The target is a putative pre-16S rRNA nuclease from Thermanaerovibrio.

Target sequence: MDSSMGRVMALDLGEVRIGVALSDPSRSFASPLEVLKMEEGWPLKVKELVERNSVTLIVVGLPIRTDGSSGPEVQRVMGWLEELKAVVQQVEIVTVDERFTTSIAQRFLLEGDVRREKRKGKVDKVAAALMLQDYLNSRRGS

Starting minibinder: QRPLTPAERAGLRLIQYRRIIQEAFGAPVTEAGADRLADLISPRLNPAQRAAVRRAAEEYKRSLRQ

Folding the sequences together gives this model.
Amino acid sequence: MDSSMGRVMALDLGEVRIGVALSDPSRSFASPLEVLKMEEGWPLKVKELVERNSVTLIVVGLPIRTDGSSGPEVQRVMGWLEELKAVVQQVEIVTVDERFTTSIAQRFLLEGDVRREKRKGKVDKVAAALMLQDYLNSRRGS
Amino acid sequence: QRPLTPAERAGLRLIQYRRIIQEAFGAPVTEAGADRLADLISPRLNPAQRAAVRRAAEEYKRSLRQ
């Protein structure tokens, strides 16, 4: 069956915004999709995207510190994951280390010539897509 | 198939990251931007290794046009 695997979605969960990225059906390429507000009802908005895009796997970034330890920020993400699991019950959710990709997105866009208004709301979905692409690459190494 | 070298892996990531950024902004990443991106992706490579990363990225891009 073509596309039997479904798409992979990546979420970069933050206190203000959620970056969303999607893979293609063959799980080869990640693309930035959109940015959601982190607000009451956000798990239902994610569920709508999951259903609309035939998502079967969600990858969530964990803000693990460079020394590998977990601080309050990881606990916050884990709490959000529990909210999401309660709403999106039939979709597998895995976590990945986001330290590298989030840092790259932020540093590239802030240190580059990208105007502040063009950056607004885009860093988060870029970070999600970079993270997703790395995840997809890791799965191809069978 | 043999595994990719570190330079080949970095070159592939450069192409992929550059595409993603260009998609999000609807505009090309400049060559200066690509240089900065390569340095962010591979901060511990010496100059020769970074050049190999850029060569791998260009070779891959050329293969796509054929």
């Amino acid at each position: 069956m073509d596309s039997s695997m479904g798409r992979v979605m990546a979420l970069d969960l933050g206190e203000v915004r959620i970056g969303v990225a999607l893979s293609d059906p063959s799980r080869s390429f990640a693309s930035p999709l959109e940015v959601l507000k982190m607000e009451e009802g956000w798990p239902l908005k994610v569920k709508e995207l999951v259903e609309r895009n035939s998502v079967t796997l969600i990858v969530v970034g964990l803000p693990i510190r460079t020394d590998g330890s977990s601080g309050p920020e990881v606990q916050r993400v884990m709490g959000w994951l529990e909210e999401l699991k309660a709403v999106v019950q039939q979709v597998e959710i895995v976590t990945v280390d986001e330290r590298f990709t989030t840092s790259i997105a932020q540093r590239f866009l802030l240190e580059g010539d990208v105007r502040r208004e063009k950056r607004k709301g885009k860093v988060d979905k870029v970070a999600a897509a970079l993270m997703l692409q790395d995840y997809l690459n890791s799965r191809r190494g069978s | 198939q043999r595994p990719l070298t570190p330079a080949e892996r970095a070159g592939l990531r450069l192409i992929q990251y550059r595409r993603i950024i260009q998609e999000a902004f609807g505009a090309p990443v400049t060559e200066a931007g690509a240089d900065r991106l390569a340095d962010l992706i591979s901060p511990r490579l010496n100059p020769a290794q970074r050049a190999a990363v850029r060569r791998a990225a260009e070779e891959y891009k050329r293969s796509l046009r054929q």

The structures and effects described here are model-based predictions, not experimental measurements.

The first design combines R19Q and L37W. Arg19, in the binder's first helix, rests against the target's Phe29 and hydrogen-bonds to its Gln133 and Ala30 backbone. Leu37, in the second helix, lies on target Phe108. With both replacements, the target is predicted to be engaged far worse than by the starting binder, which remains the current lead. Gln19 makes no lasting contact, while Trp37 stays on Phe108 and hydrogen-bonds to its backbone. Lost arginine contacts and added bulk could both contribute.

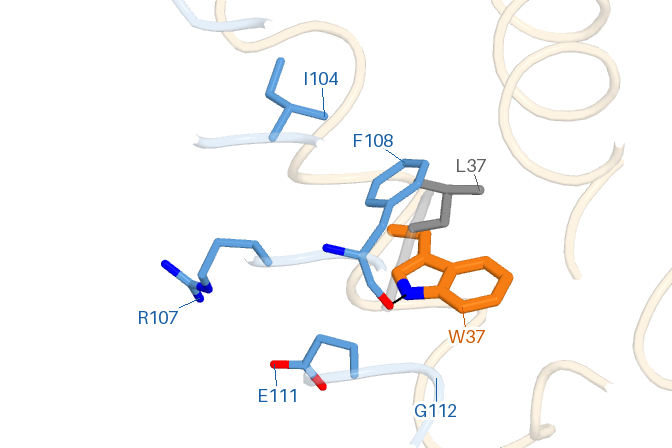
L37W near target Arg107, Phe108 and Glu111, with the old side chain gray, the new one orange and target residues blue. In every panel, a dashed line is a polar contact in that particular model; some don't hold up in repeat predictions, and the text doesn't count them.

Next come Y17E and R36V. Tyr17, in the first helix, sits against the target's Phe100, Ile104, Leu130 and Asp134, and hydrogen-bonds to Asp134. Arg36, in the second, only grazes target Phe108, Glu111 and Gly112. Modeling suggests that the binder loses much of its affinity. No reliable pose emerges. Glutamate would put negative charge beside Asp134 and greasy side chains, a plausible cost, though R36V may share the blame.

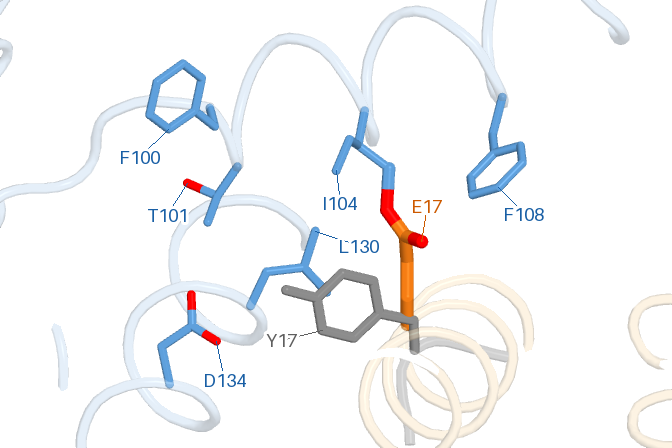
Y17E among target Phe100, Ile104, Leu130 and Asp134.

Y17R changes the same tyrosine alone, with its hydrophobic contacts and its bond to target Asp134. The predicted effect on binding is strongly unfavorable. The model cannot place the binder with confidence. Arginine could in principle pair with Asp134, so charge complementarity seems a poor substitute for the aromatic ring.

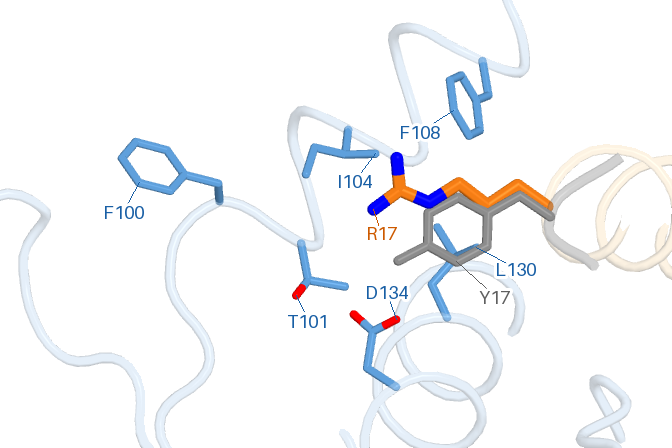
Y17R among target Phe100, Ile104, Leu130 and Asp134.

I15S replaces a first-helix isoleucine that has no lasting contact with the target. It is predicted to improve binding, and this design becomes the current lead. Ser15 makes no steady contact either, but the backbone of binder Ala24 gains a hydrogen bond to target Lys122. The benefit is presumably indirect, perhaps a small adjustment in how the helix sits.

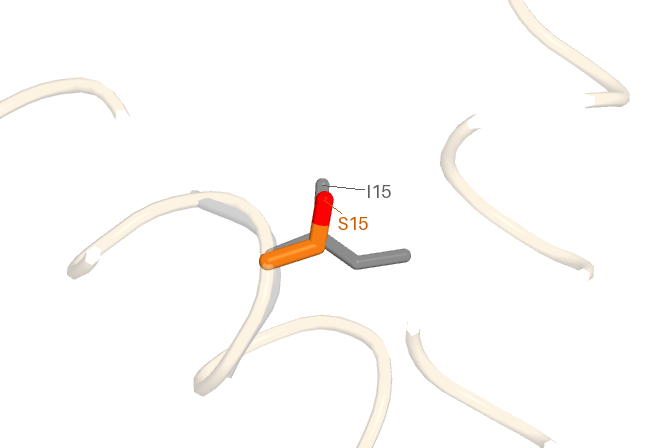
I15S, with no target residue close enough to be drawn.

A27E changes an alanine in the loop after the first helix, also without steady target contact. With it in place, the target is expected to be engaged about as well as by the current lead, so it is not kept. Glu27 forms a salt bridge with target Lys118. Such a peripheral pair may gain little over leaving both charges in water.

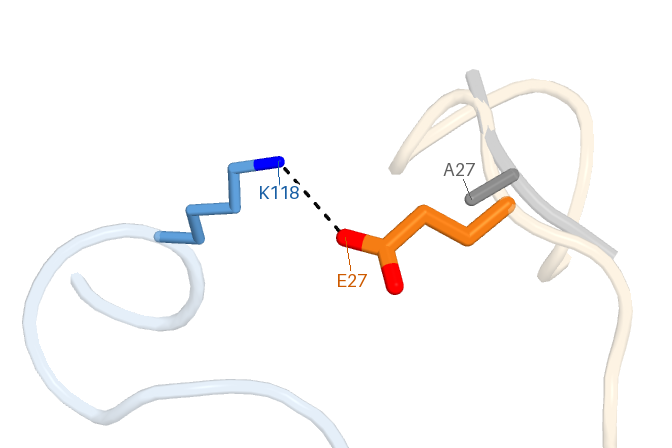
A27E beside target Lys118.

R36E and L37F alter neighboring binder residues that both lean on target Phe108 in the current lead. Modeling suggests a large loss of affinity. No dependable pose is found, and the charge reversal cannot be separated from the larger ring.

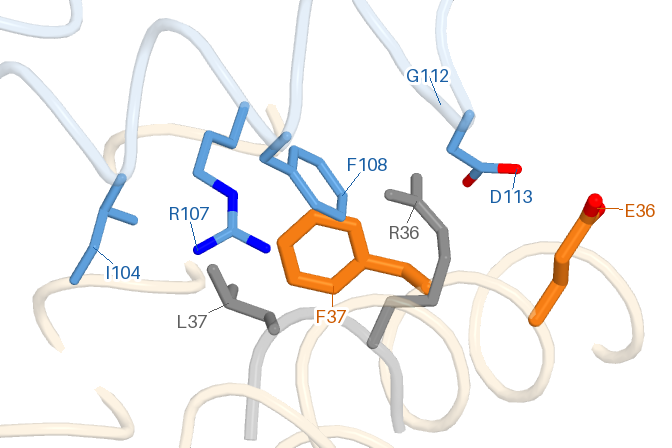
R36E and L37F overlaid on the earlier pose, near target Arg107 and Phe108.

Another design carries L37W alone, enlarging the leucine that lies on target Phe108. The computed effect is strongly unfavorable for binding. Trp37 still meets Phe108, and binder Phe25 adds a contact with target Val126, so the contacts do not explain the drop. Tryptophan may simply fit this spot less well than leucine.

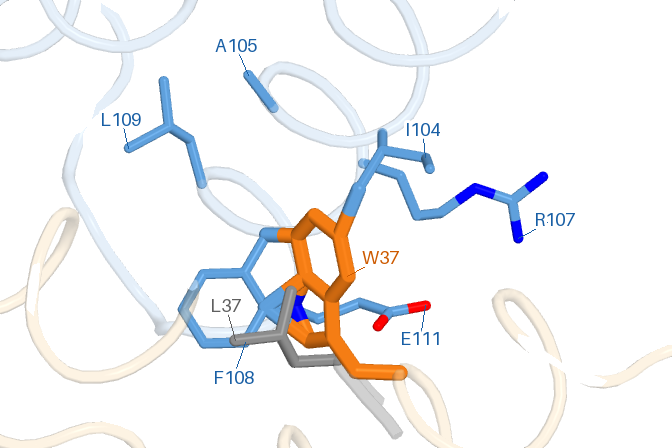
L37W near target Ile104, Phe108 and Leu109.

P28S replaces a binder loop proline that has no steady target contact. It probably impairs binding severely. Ser28 just brushes target Lys118 and binder Phe25 reaches target Val126, but binder Leu40 loses its contact with target Phe108. Proline restricts the backbone, so it may help hold the two helices in register.

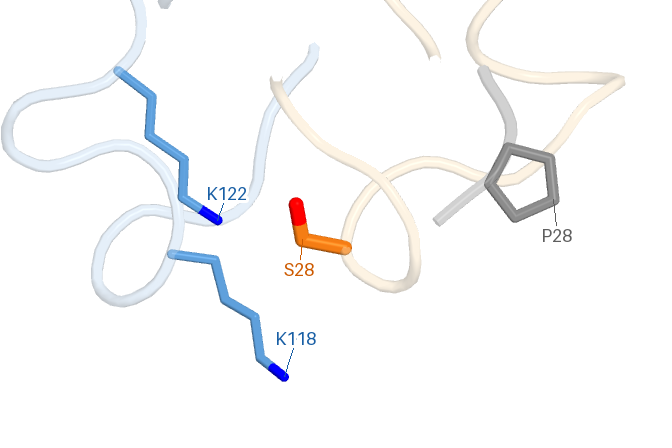
P28S near target Lys118 and Lys122, with the old binder overlaid on the new pose.

L12P and E23Y both fall in the first helix, where Leu12 skims target Asn137 and Glu23 hydrogen-bonds to target Ser31. With this pair, the target is predicted to be engaged far worse than by the current lead. The pose is uncertain. Proline tends to break helices, and tyrosine removes the carboxylate that bonds to Ser31, so either could be responsible.

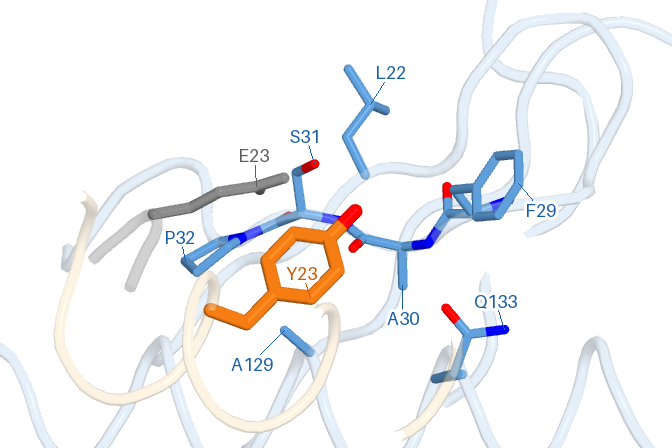
E23Y overlaid on the earlier pose, near target Phe29, Ser31 and Pro32.

The next design pairs R13Q with L37E. Arg13, in the first helix, lies against target Phe100 and forms a salt bridge with target Asp134, while Leu37 meets target Phe108. Modeling suggests that affinity falls sharply. Gln13 hardly reaches Asp134, and Glu37 remains against Phe108. Losing an ion pair and setting a charge on an aromatic surface are both likely costs.

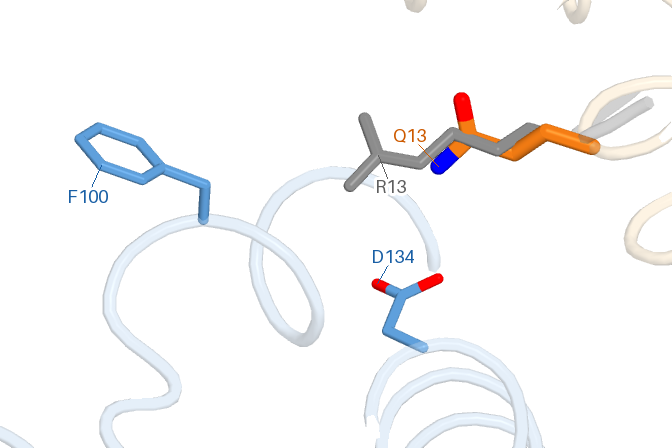
R13Q beside target Phe100 and Asp134.

I20K and L40M change one residue in each of the first two helices. Ile20 nestles among the target's Pro32, Ala129, Leu130 and Gln133, and Leu40 covers its Ile104, Arg107 and Phe108. The predicted effect is highly unfavorable for binding. No convincing pose results. Burying lysine in a largely nonpolar site looks the more disruptive change, although neither is tried alone.

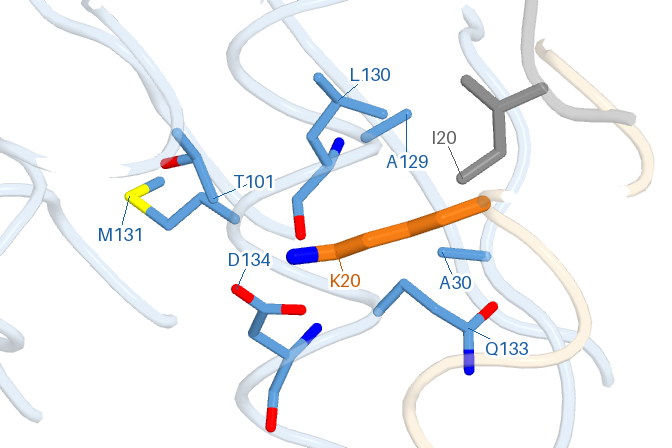
I20K overlaid on the earlier pose, near target Ala129, Leu130 and Gln133.

Q16A shortens a first-helix glutamine that lies against target Gln133 and hydrogen-bonds to target Asn137. It probably weakens binding. Ala16 keeps the Gln133 contact but has no amide to offer Asn137, which likely accounts for the loss.

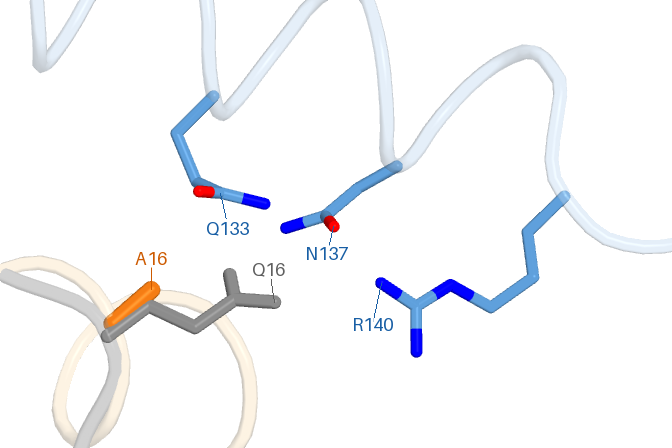
Q16A near target Gln133, Asn137 and Arg140.

F25L comes together with E59R. Phe25, at the end of the first helix, touches the target's Leu109, Arg119 and Lys122 in the current lead, while Glu59, in the third helix, has no steady target contact. With both in place, the target is predicted to be engaged better, and this design becomes the current lead. Leu25 keeps only Leu109, and Arg59 stays off the interface. Binder Glu23 now rests on target Pro32, while the bond from binder Ala24 to Lys122 disappears. The smaller side chain may let the helix settle differently, but neither replacement can be credited alone.

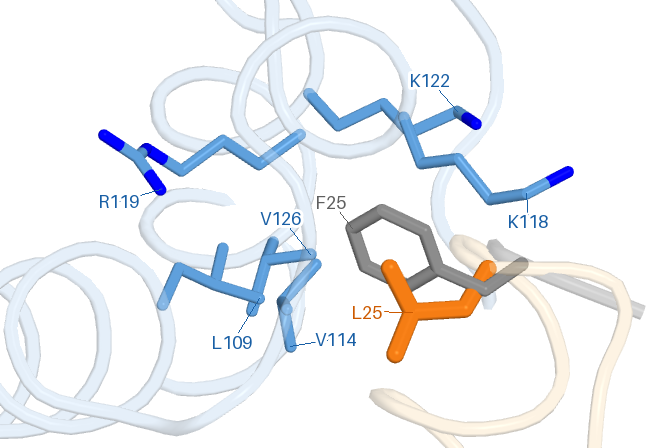
F25L near target Leu109, Arg119 and Lys122.

R9Q is then combined with R36E. Arg9, early in the first helix, hydrogen-bonds to the backbone of target Gly141 and Ser142, while Arg36 grazes target Phe108 and Gly112. Modeling suggests a steep loss of affinity. Gln9 touches target Asn137 instead, and binder Glu23 loses target Ser31 and Pro32. Glu36 forms a salt bridge with target Arg107 but also lies near target Glu111. Repulsion there and the lost hydrogen bonds may outweigh the new pair.

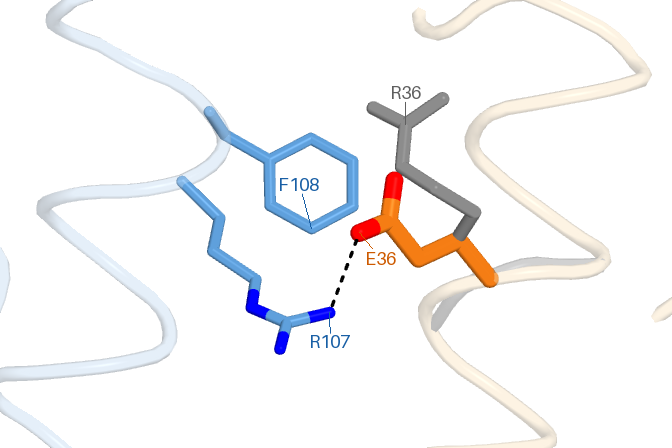
R36E beside target Arg107 and Phe108, with the old binder overlaid on the new pose.

Y17I also comes with R36E. In the current lead, Tyr17 contacts target Ile104, Leu130 and Asp134, and Arg36 makes only glancing contacts. The computed effect on binding is strongly unfavorable. The binder shifts: Ile17 meets target Phe108 and Leu130, Arg13 loses target Phe100 and Asp134, and Leu40 leaves Phe108. Glu36 again pairs with target Arg107, close to Glu111. Isoleucine cannot hydrogen-bond to Asp134, which may let the helix slip, though R36E confounds this reading.

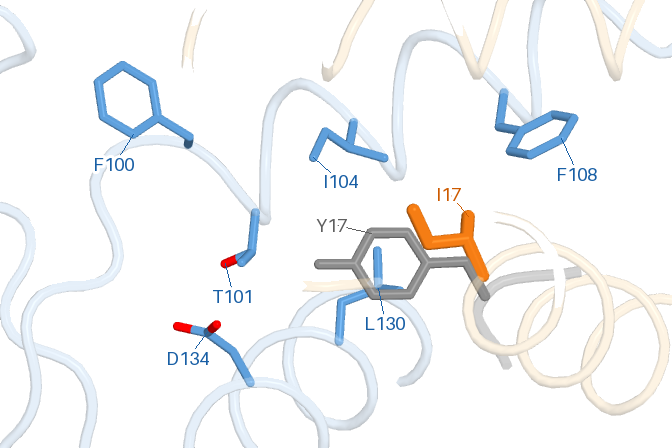
Y17I near target Phe108, Leu130 and Asp134.

Q16H and L37Y replace the glutamine bonded to target Asn137 and the leucine on target Phe108. Together they probably impair binding greatly. The model settles on no trustworthy pose. The result fits the other losses at both positions without showing which matters more.

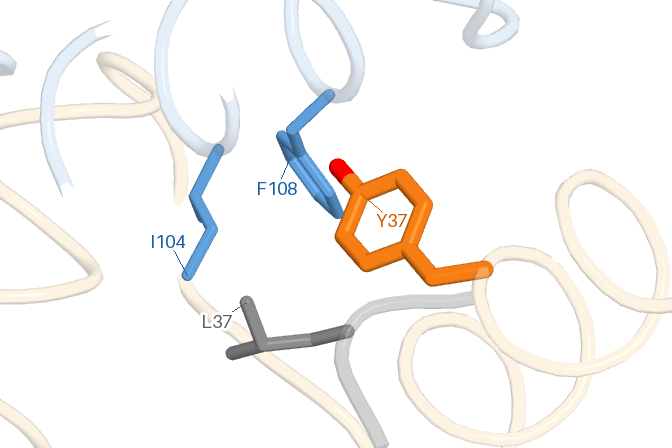
L37Y overlaid on the earlier pose, beside target Ile104 and Phe108.

A24S accompanies R36E in another design. Ala24, in the first helix, sits on target Pro32, and Arg36 skims target Phe108 and Gly112. With these replacements, the target is expected to be engaged far worse than by the current lead. Ser24 bonds through its backbone to target Lys122, and Glu36 pairs with target Arg107. However, binder Arg13, Arg19 and Glu23 lose target Phe100, Phe29 and Ser31, respectively, suggesting that the first helix sits less snugly. Either replacement could be the cause.

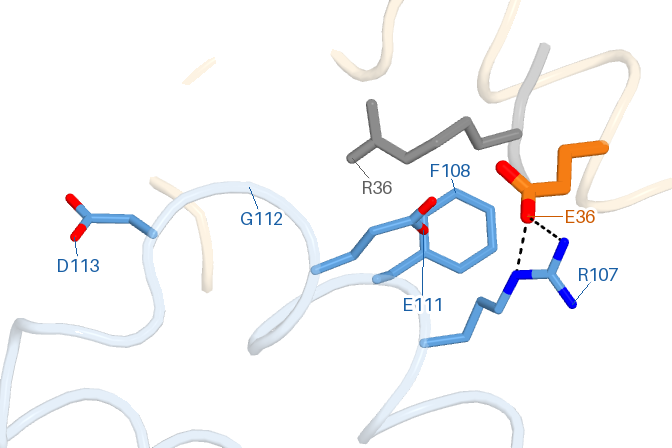
R36E near target Arg107, Phe108 and Glu111.

R19I replaces only the arginine that rests on target Phe29 and bonds to target Ala30 and Gln133. Modeling suggests that the binder loses affinity. Ile19, like Gln19 earlier, makes no lasting contact, and new hydrogen bonds from binder Ala24 and Arg36 do not compensate. The site seems to need arginine's reach as well as its hydrogen-bond donors.

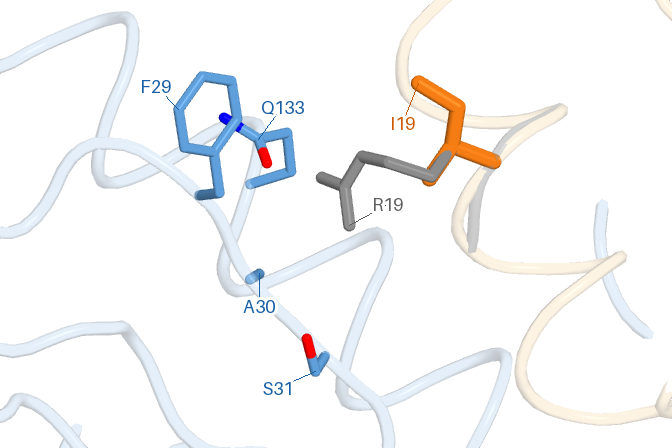
R19I near target Phe29, Ala30 and Gln133.

The best design overall carries I15S, F25L and E59R. It is predicted to bind far better than the starting binder, with a confidently modeled interface.

Final sequence: QRPLTPAERAGLRLSQYRRIIQEALGAPVTEAGADRLADLISPRLNPAQRAAVRRAAERYKRSLRQ

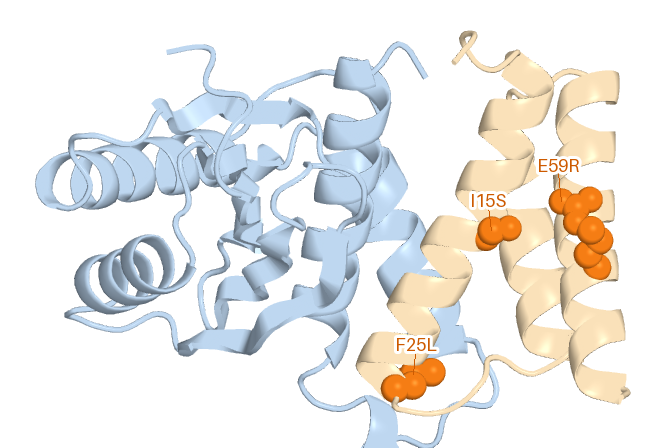
The final complex, with the target pale blue, the binder pale orange and side chains that differ from the start as orange spheres.

The predictions favor a first helix with a hydrophobic center and polar flanks. Binder Tyr17 supplies a ring for target Ile104 and Leu130 and a hydroxyl for Asp134, while Ile20 fills the site between target Pro32, Ala129 and Leu130. Around them, binder Arg13 pairs with target Asp134, Gln16 bonds to Asn137, Arg19 to Ala30 and Gln133, Glu23 to Ser31, and Arg9 to the target's C-terminal backbone. Single replacements support the importance of positions 16, 17 and 19, while evidence for the others comes from paired changes.

Target Phe108 is best met by aliphatic side chains: binder Ile21, Val29, Leu37 and Leu40. The models also favor keeping binder Pro28, and taking Ser15 and the Leu25 and Arg59 pair, whose benefits have no clear explanation in the contacts. They disfavor charge in the hydrophobic center, aromatic bulk at position 37 and shorter residues in place of the polar anchors. Added salt bridges at the rim bring no predicted gain: Glu27 is neutral, and every design with Glu36 fares far worse, although that replacement is never tried alone.